# Side-chain preferences of a minibinder against CtsR

The target is a CtsR transcriptional repressor from *Peptoniphilus*, or possibly one domain of it. Its binding site is a largely helical surface where hydrophobic side chains lie among charged ones. All structures and outcomes here come from computational prediction and may not reflect real binding.

Target sequence: MAKISNNIEEFLLQLLEEEEGSLEIQRSIIAKKFDCAPSQINYVLTTRFTPFKGFYVESRRGGGGFIRITKLTITEYGRKRENLFNEIGDSITLEKAHDIVEALYEMGKIDDDEKNLILVSISNRSLNKIREGKNEVRADILKNMIVYVLGGKEK

Starting binder: SSFMSEEEKKRALRILYISIIKLYLLFIDVEDALREAERRGASKEEIDSLKRKLDEIDKIIKALKKEQAEVQRQ

Here is the predicted structure of the unmutated complex.
Amino acid sequence: MAKISNNIEEFLLQLLEEEEGSLEIQRSIIAKKFDCAPSQINYVLTTRFTPFKGFYVESRRGGGGFIRITKLTITEYGRKRENLFNEIGDSITLEKAHDIVEALYEMGKIDDDEKNLILVSISNRSLNKIREGKNEVRADILKNMIVYVLGGKEK
Amino acid sequence: SSFMSEEEKKRALRILYISIIKLYLLFIDVEDALREAERRGASKEEIDSLKRKLDEIDKIIKALKKEQAEVQRQ
Repeated sequence: MAKISNNIEEFLLQLLEEEEGSLEIQRSIIAKKFDCAPSQINYVLTTRFTPFKGFYVESRRGGGGFIRITKLTITEYGRKRENLFNEIGDSITLEKAHDIVEALYEMGKIDDDEKNLILVSISNRSLNKIREGKNEVRADILKNMIVYVLGGKEK
Repeated sequence: SSFMSEEEKKRALRILYISIIKLYLLFIDVEDALREAERRGASKEEIDSLKRKLDEIDKIIKALKKEQAEVQRQ
């Protein structure tokens, strides 16, 4: 099971490189080459070719059964999101966290109520029971909230 | 080079920090707009305009990061 998935992934990655980042292929070609079920192909597409990993997958229903995989410009997209998280770091003071939350508000990412709830949630009073690693917990909470705010409701 | 008081240095670093955060958020917004434009098949002119905006924002971020490092060294 895992070996077939890895082999399908490697095949598609090789074709993507040969096609300079954009690939169209019929599911039937993949299924025949690897003697696998459509569910195995869908598993690979949904777990290995995600926007988070730098890919966009389109499916066309109907008699063709095409899939289209586009390699995103992951370096710039992922780098800026990574850079934002690096400004938070593994540990953050309340003062710096407040500046980030204020920036989210000023850029229209959160409203007044959301801003206040985030600030209360990461405040020293709310984290009072944490004897070590308070600033590390604050950083983790803030990162998770930013993931949610920037469009990742399930993350 | 210019040397700052501790209060001026602290204020400058805070302003740079906030500006860099806002520019990362702006970059992400414009990149999302580019992806939406590509998905709906927007004109080459619109897509190229969005790409130019991304390049411009990235250049400003790099300049501010350089200034941030210079202020930190003082």

The binder has 74 residues and two helices. Its first helix lays Ile21, Tyr24, Leu25 and Ile28 against the target, while Arg14, Lys22 and Asp29 pair with the target's Asp99, Glu106 and Lys109. From the second helix, Asp58 and Lys65 reach target Lys80 and Glu87. Each trial alters the best design so far, called the parent sequence.

## 1. Q68R

Should Q68R be made, recognition of the target is predicted to improve. Gln68, on the binder's second helix, has no stable contact, whereas the longer, positive arginine forms a salt bridge with target Glu87. Binder Lys65 gives up its own bridge to that glutamate, so arginine is presumably the better-placed partner. The swap enters the parent sequence.

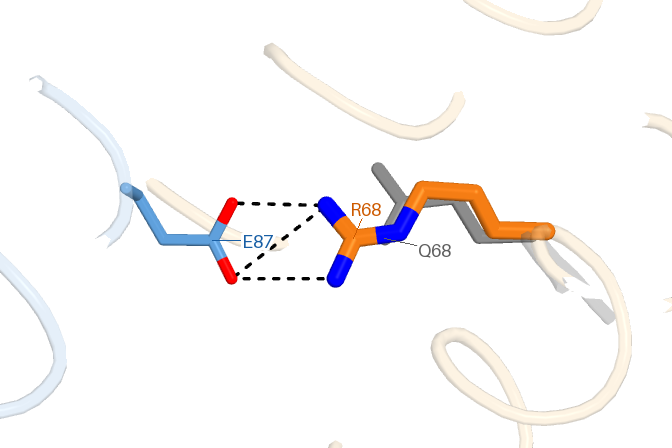
Q68R beside target Glu87, with the old side chain in gray, the new one in orange and target residues in blue. Each close-up shows one of several predicted models, with close polar atoms joined by dashes; the discussion ignores those that don't recur across predictions.

## 2. R14L and L26R

It would seem that R14L with L26R leaves predicted affinity about where it was. On the first helix, Leu14 forfeits the salt bridge to target Asp99 and rests against target Lys96 instead. Arg26 lies against target Met107, which leucine only grazed. Gains and losses may cancel, and neither swap is kept.

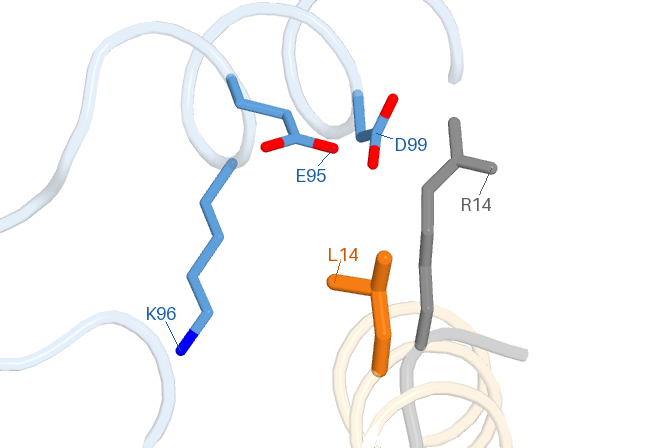
R14L with target Glu95, Lys96 and Asp99.

## 3. Y17L and K65E

The Y17L, K65E variant is expected to bind more tightly than the parent sequence. Leu17 stays against target Glu87 and Lys96, but loses tyrosine's backbone hydrogen bond to Glu87 and its contact with target Ile100. Position 65 remains marginal. Binder Ile21, Leu25 and Ile61 newly meet target Ala103, Lys109 and Lys80, respectively, suggesting that the helices settle more closely. Both swaps are kept, though their contributions cannot be separated.

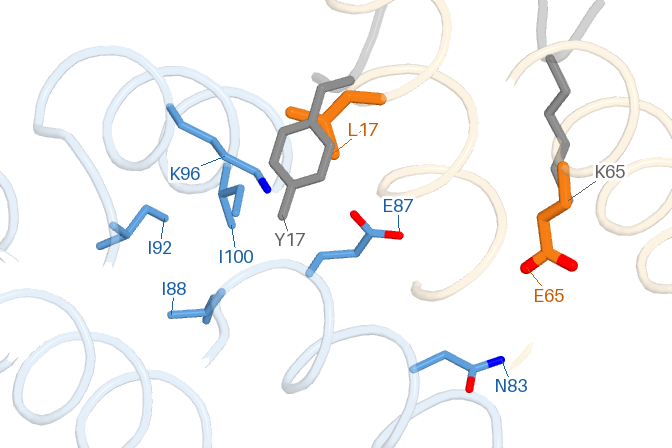
Y17L and K65E with target residues including Asn83, Glu87, Lys96 and Ile100.

## 4. R35F, E46V, I57L and K62S

Should R35F, E46V, I57L and K62S be made together, modelled recognition will improve. Arg35 has no lasting contact, but phenylalanine extends the first helix's footprint to target Tyr56, Leu72 and Tyr77, a hydrophobic patch suited to an aromatic ring. Nearby, binder Leu34 meets target Ile74, and binder Glu38 hydrogen-bonds to target Thr73. The other swaps, on the second helix, make no stable contact. Phe35 is thus a plausible but unproven cause, and all four are carried forward.

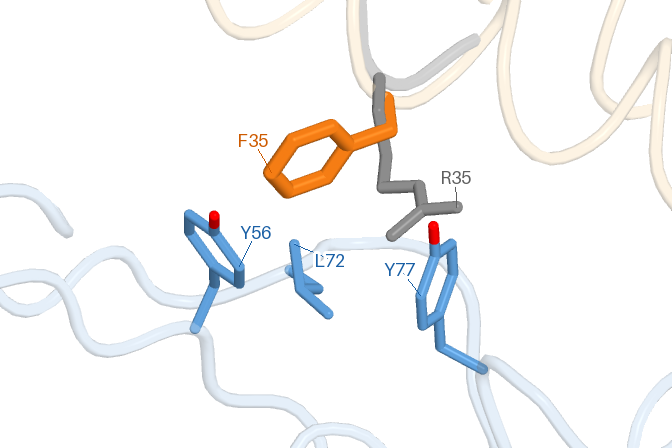
R35F with target Tyr56, Leu72 and Tyr77, the old binder superimposed on the new pose.

## 5. I28D and E31F

It would seem that I28D with E31F leaves predicted affinity far lower. Binder Ile28 lies against target Lys80 and Arg81, which the short aspartate scarcely reaches despite its complementary charge. Phe31 still meets target Ile74 and Tyr77, but cannot make glutamate's hydrogen bond to the target's Gly78 backbone. Binder Tyr24 and Leu25 also lose contacts, suggesting a wider loosening. The pair is discarded.

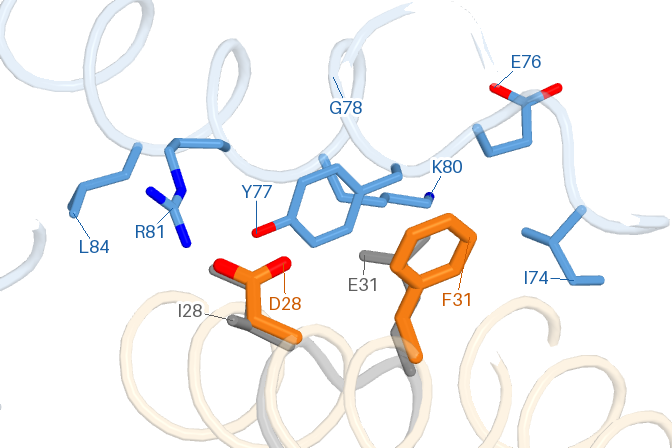
I28D and E31F with target residues including Ile74, Tyr77, Gly78, Lys80 and Arg81.

## 6. D32A

The D32A variant is predicted to bind about as well as the parent sequence. Alanine removes the binder's hydrogen bond to target Tyr77 and salt bridge to target Arg81, and binder Leu34 and Glu38 also disengage. These polar bonds may contribute little once the cost of displacing water is paid. Asp32 stays.

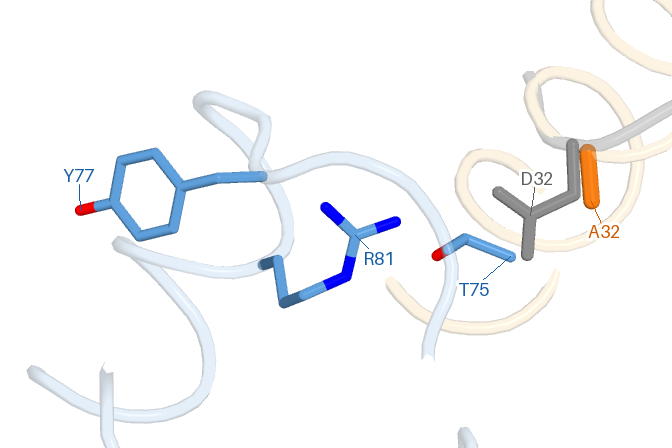
D32A with target Thr75, Tyr77 and Arg81.

## 7. F27W, I28L, D29A and K51L

Should F27W, I28L, D29A and K51L be combined, computed recognition will deteriorate sharply. Trp27 and Leu28 keep their predecessors' partners, but Ala29 loses the salt bridge to target Lys109, and Leu51 leaves target Thr73. The binder shifts, losing hydrogen bonds to target Tyr77 and Gly78. Altered shape and lost charge could both be responsible, and no swap is retained.

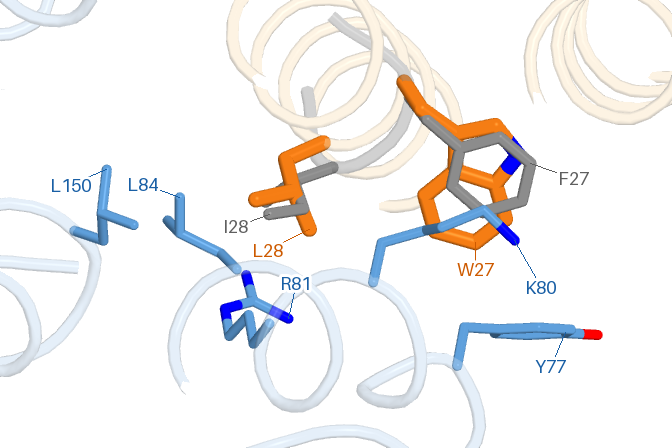
F27W and I28L with target residues including Lys80, Arg81 and Leu84.

## 8. K53I

It would seem that K53I leaves modelled affinity lower. Neither residue at this second-helix position holds a target contact, yet binder Glu31, Leu34 and Glu38 each lose an interaction. The effect may pass through the binder's own fold, but local contacts do not explain it. Lys53 stays.

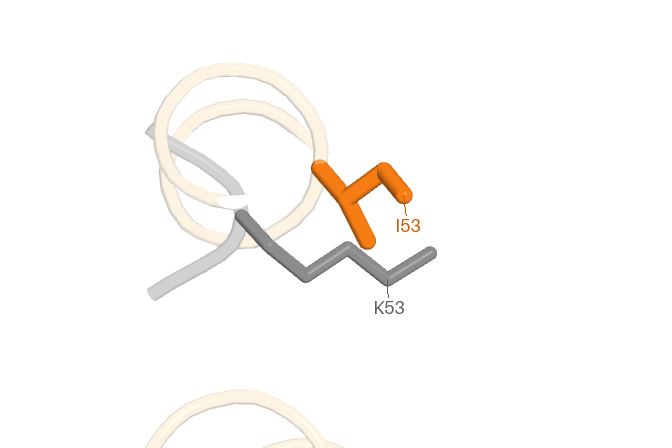
K53I, with no target residue close enough to be drawn.

## 9. F35I and R68Q

The F35I, R68Q variant is expected to bind less tightly than the parent sequence. Ile35 keeps target Leu72 and Tyr77 but falls short of Tyr56, while Gln68 offers target Glu87 a hydrogen bond in place of a salt bridge. Smaller coverage and weaker charge pairing may both count. The parent sequence stands.

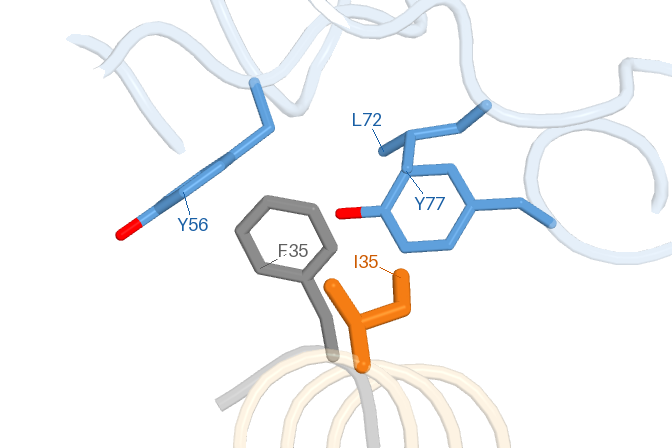
F35I with target Tyr56, Leu72 and Tyr77.

## 10. D29E and R68H

Should D29E and R68H be made, recognition is predicted to deteriorate. Glu29 preserves the salt bridge to target Lys109, although binder Leu25 loses touch with that lysine. His68, shorter than arginine and mostly uncharged, no longer engages target Glu87. That loss fits trial 1, but the longer acid may also contribute. Neither swap is kept.

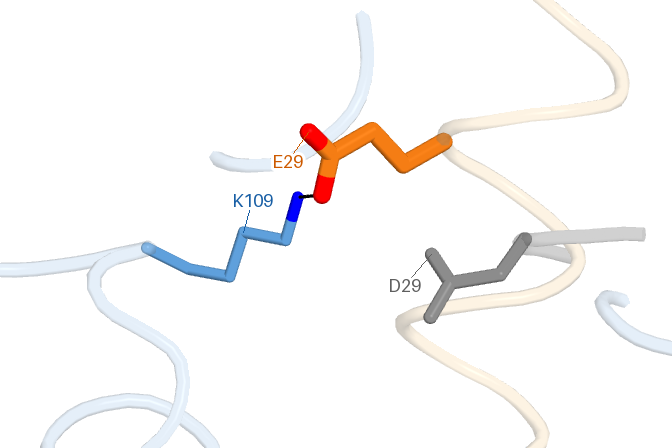
D29E with target Lys109.

## 11. L26V, F27N, I28T and R68Y

It would seem that L26V, F27N, I28T and R68Y together leave computed affinity much lower. Val26 remains peripheral and Asn27 still meets target Lys80, but Thr28 retains only target Arg81, and Tyr68 abandons target Glu87. Binder Leu25 also parts from target Leu150. Reduced hydrophobic bulk probably compounds the missing salt bridge, and the set is dropped.

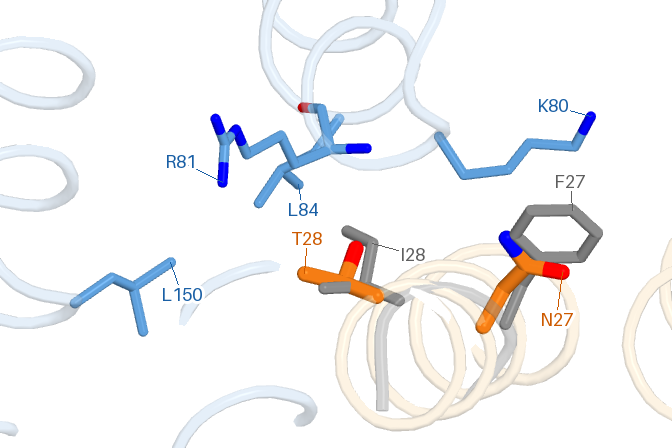
F27N and I28T with target Lys80, Arg81, Leu84 and Leu150.

## 12. D29W and D32Y

The D29W, D32Y variant is predicted to bind far less tightly than the parent sequence. Trp29 only brushes target Lys109, while Tyr32 exchanges polar bonds to target Tyr77 and Arg81 for contact with target Pro51 and Tyr56. Since alanine is tolerated at position 32, the likelier causes are added bulk or the lost charge at 29. Both aspartates stay.

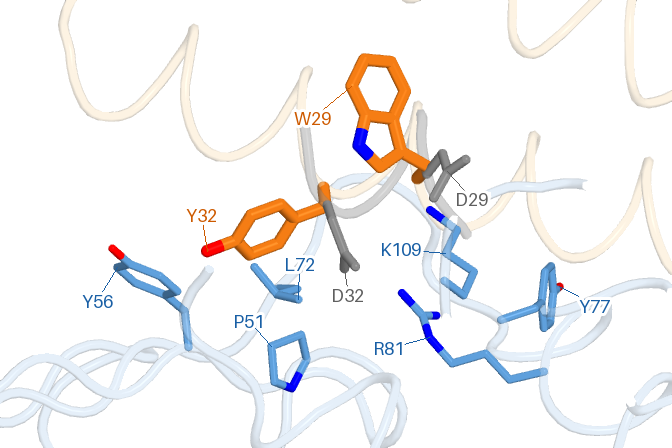
D29W and D32Y with target residues including Pro51, Tyr56, Tyr77, Arg81 and Lys109.

## 13. I21V, L25A, E31R and L54D

Should I21V, L25A, E31R and L54D be combined, modelled recognition will deteriorate greatly. Val21 stays among hydrophobic partners, but the small Ala25 loses target Leu104 and Leu150. Arg31 gives up glutamate's contacts with the target's Ile74, Tyr77 and Gly78, and Asp54 loses a faint contact with Ile74. Weakening both the hydrophobic centre and the loop contacts probably explains the fall. None is adopted.

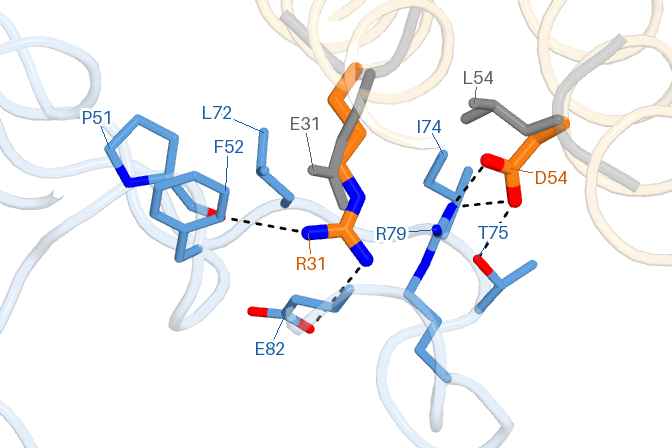
E31R and L54D with target residues including Leu72, Ile74, Thr75 and Arg79.

## 14. Y24T

It would seem that Y24T leaves predicted affinity lower. The binder's tyrosine spans target Lys80, Asn83 and Leu84, whereas threonine reaches only Lys80. As the swap is made alone and no other contact changes, the ring's breadth appears to matter. Tyr24 stays.

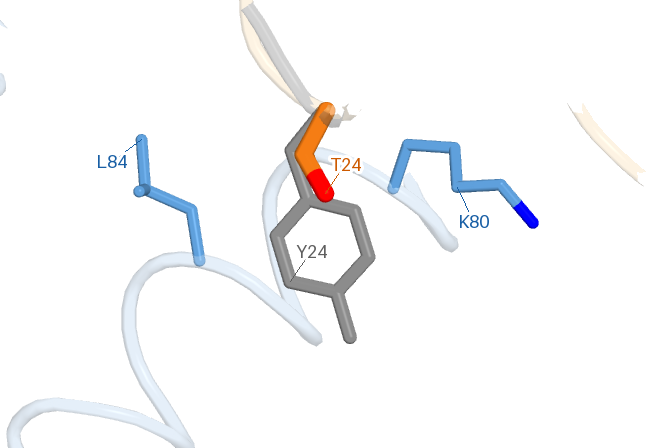
Y24T with target Lys80 and Leu84, the old binder superimposed on the new pose.

## 15. I21L and L34Q

The I21L, L34Q variant is expected to bind less tightly than the parent sequence. Leu21 keeps target Glu87 and Ile100 but loses Leu84 and Ala103, suggesting that branching matters in this hollow. Polar Gln34 leaves target Ile74, although that contact also vanishes harmlessly in trial 6. Neither swap is retained.

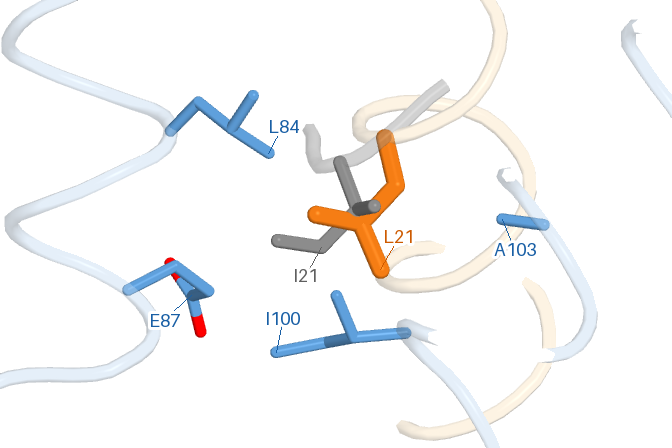
I21L with target Leu84, Glu87, Ile100 and Ala103.

## 16. I18N, F27Y, D32Q and L34F

Should I18N, F27Y, D32Q and L34F be made, predicted recognition will continue essentially unaltered. Asn18 trades contact with target Asp99 for a hydrogen bond to target Glu106, and Tyr27 keeps a ring against target Lys80. Gln32 loses aspartate's polar bonds, and Phe34 leaves target Ile74. These positions seem tolerant, though compensation is possible. The parent sequence is unchanged.

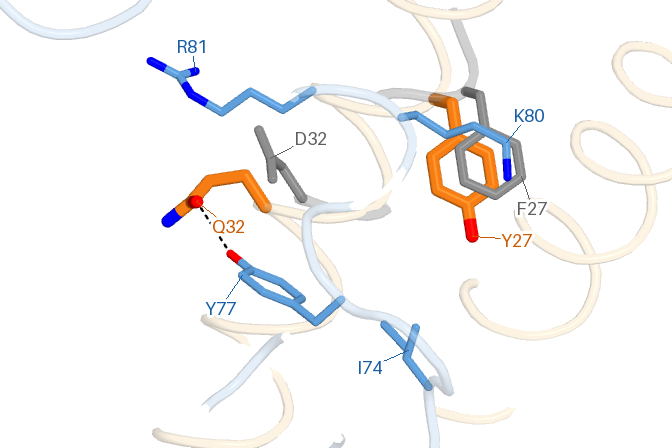
F27Y and D32Q with target Ile74, Tyr77, Lys80 and Arg81.

## What the target wants from a binder

The best design emerges from trial 4 and carries Y17L, R35F, E46V, I57L, K62S, K65E and Q68R. It is predicted to bind far better than the starting binder, with a confidently modelled interface.

Final binder: SSFMSEEEKKRALRILLISIIKLYLLFIDVEDALFEAERRGASKEVIDSLKRKLDELDKIISALEKERAEVQRQ

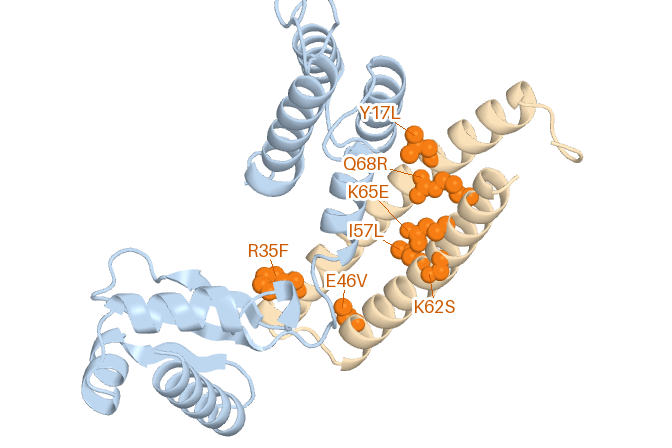
The final complex, with the target in pale blue, the binder in pale orange and side chains that differ from the start as orange spheres.

The predictions favor a well-filled hydrophobic stripe on the binder's first helix. Ile21 sits among target Leu84, Ile100 and Ala103, and Leu25 against target Leu104, Met107 and Leu150. A broad ring at 24 and isoleucine at 28 cover the target's Lys80 to Leu84 stretch, and Phe35 extends the stripe to target Tyr56, Leu72 and Tyr77.

Around this stripe, they favor arginine at 68 for target Glu87, aspartate at 29 for target Lys109, and glutamate at 31 for the target's Gly78 backbone. Binder positions 14, 18, 26, 32 and 34 appear more forgiving. Only the preferences at 24, 53 and 68 and the tolerance at 32 rest on single swaps, the rest being inferred from combinations.

The predictions argue against shrinking or reshaping the stripe, removing the charge at 68, crowding 29 and 32 with large rings, or placing isoleucine at 53, even though that position lies away from the target.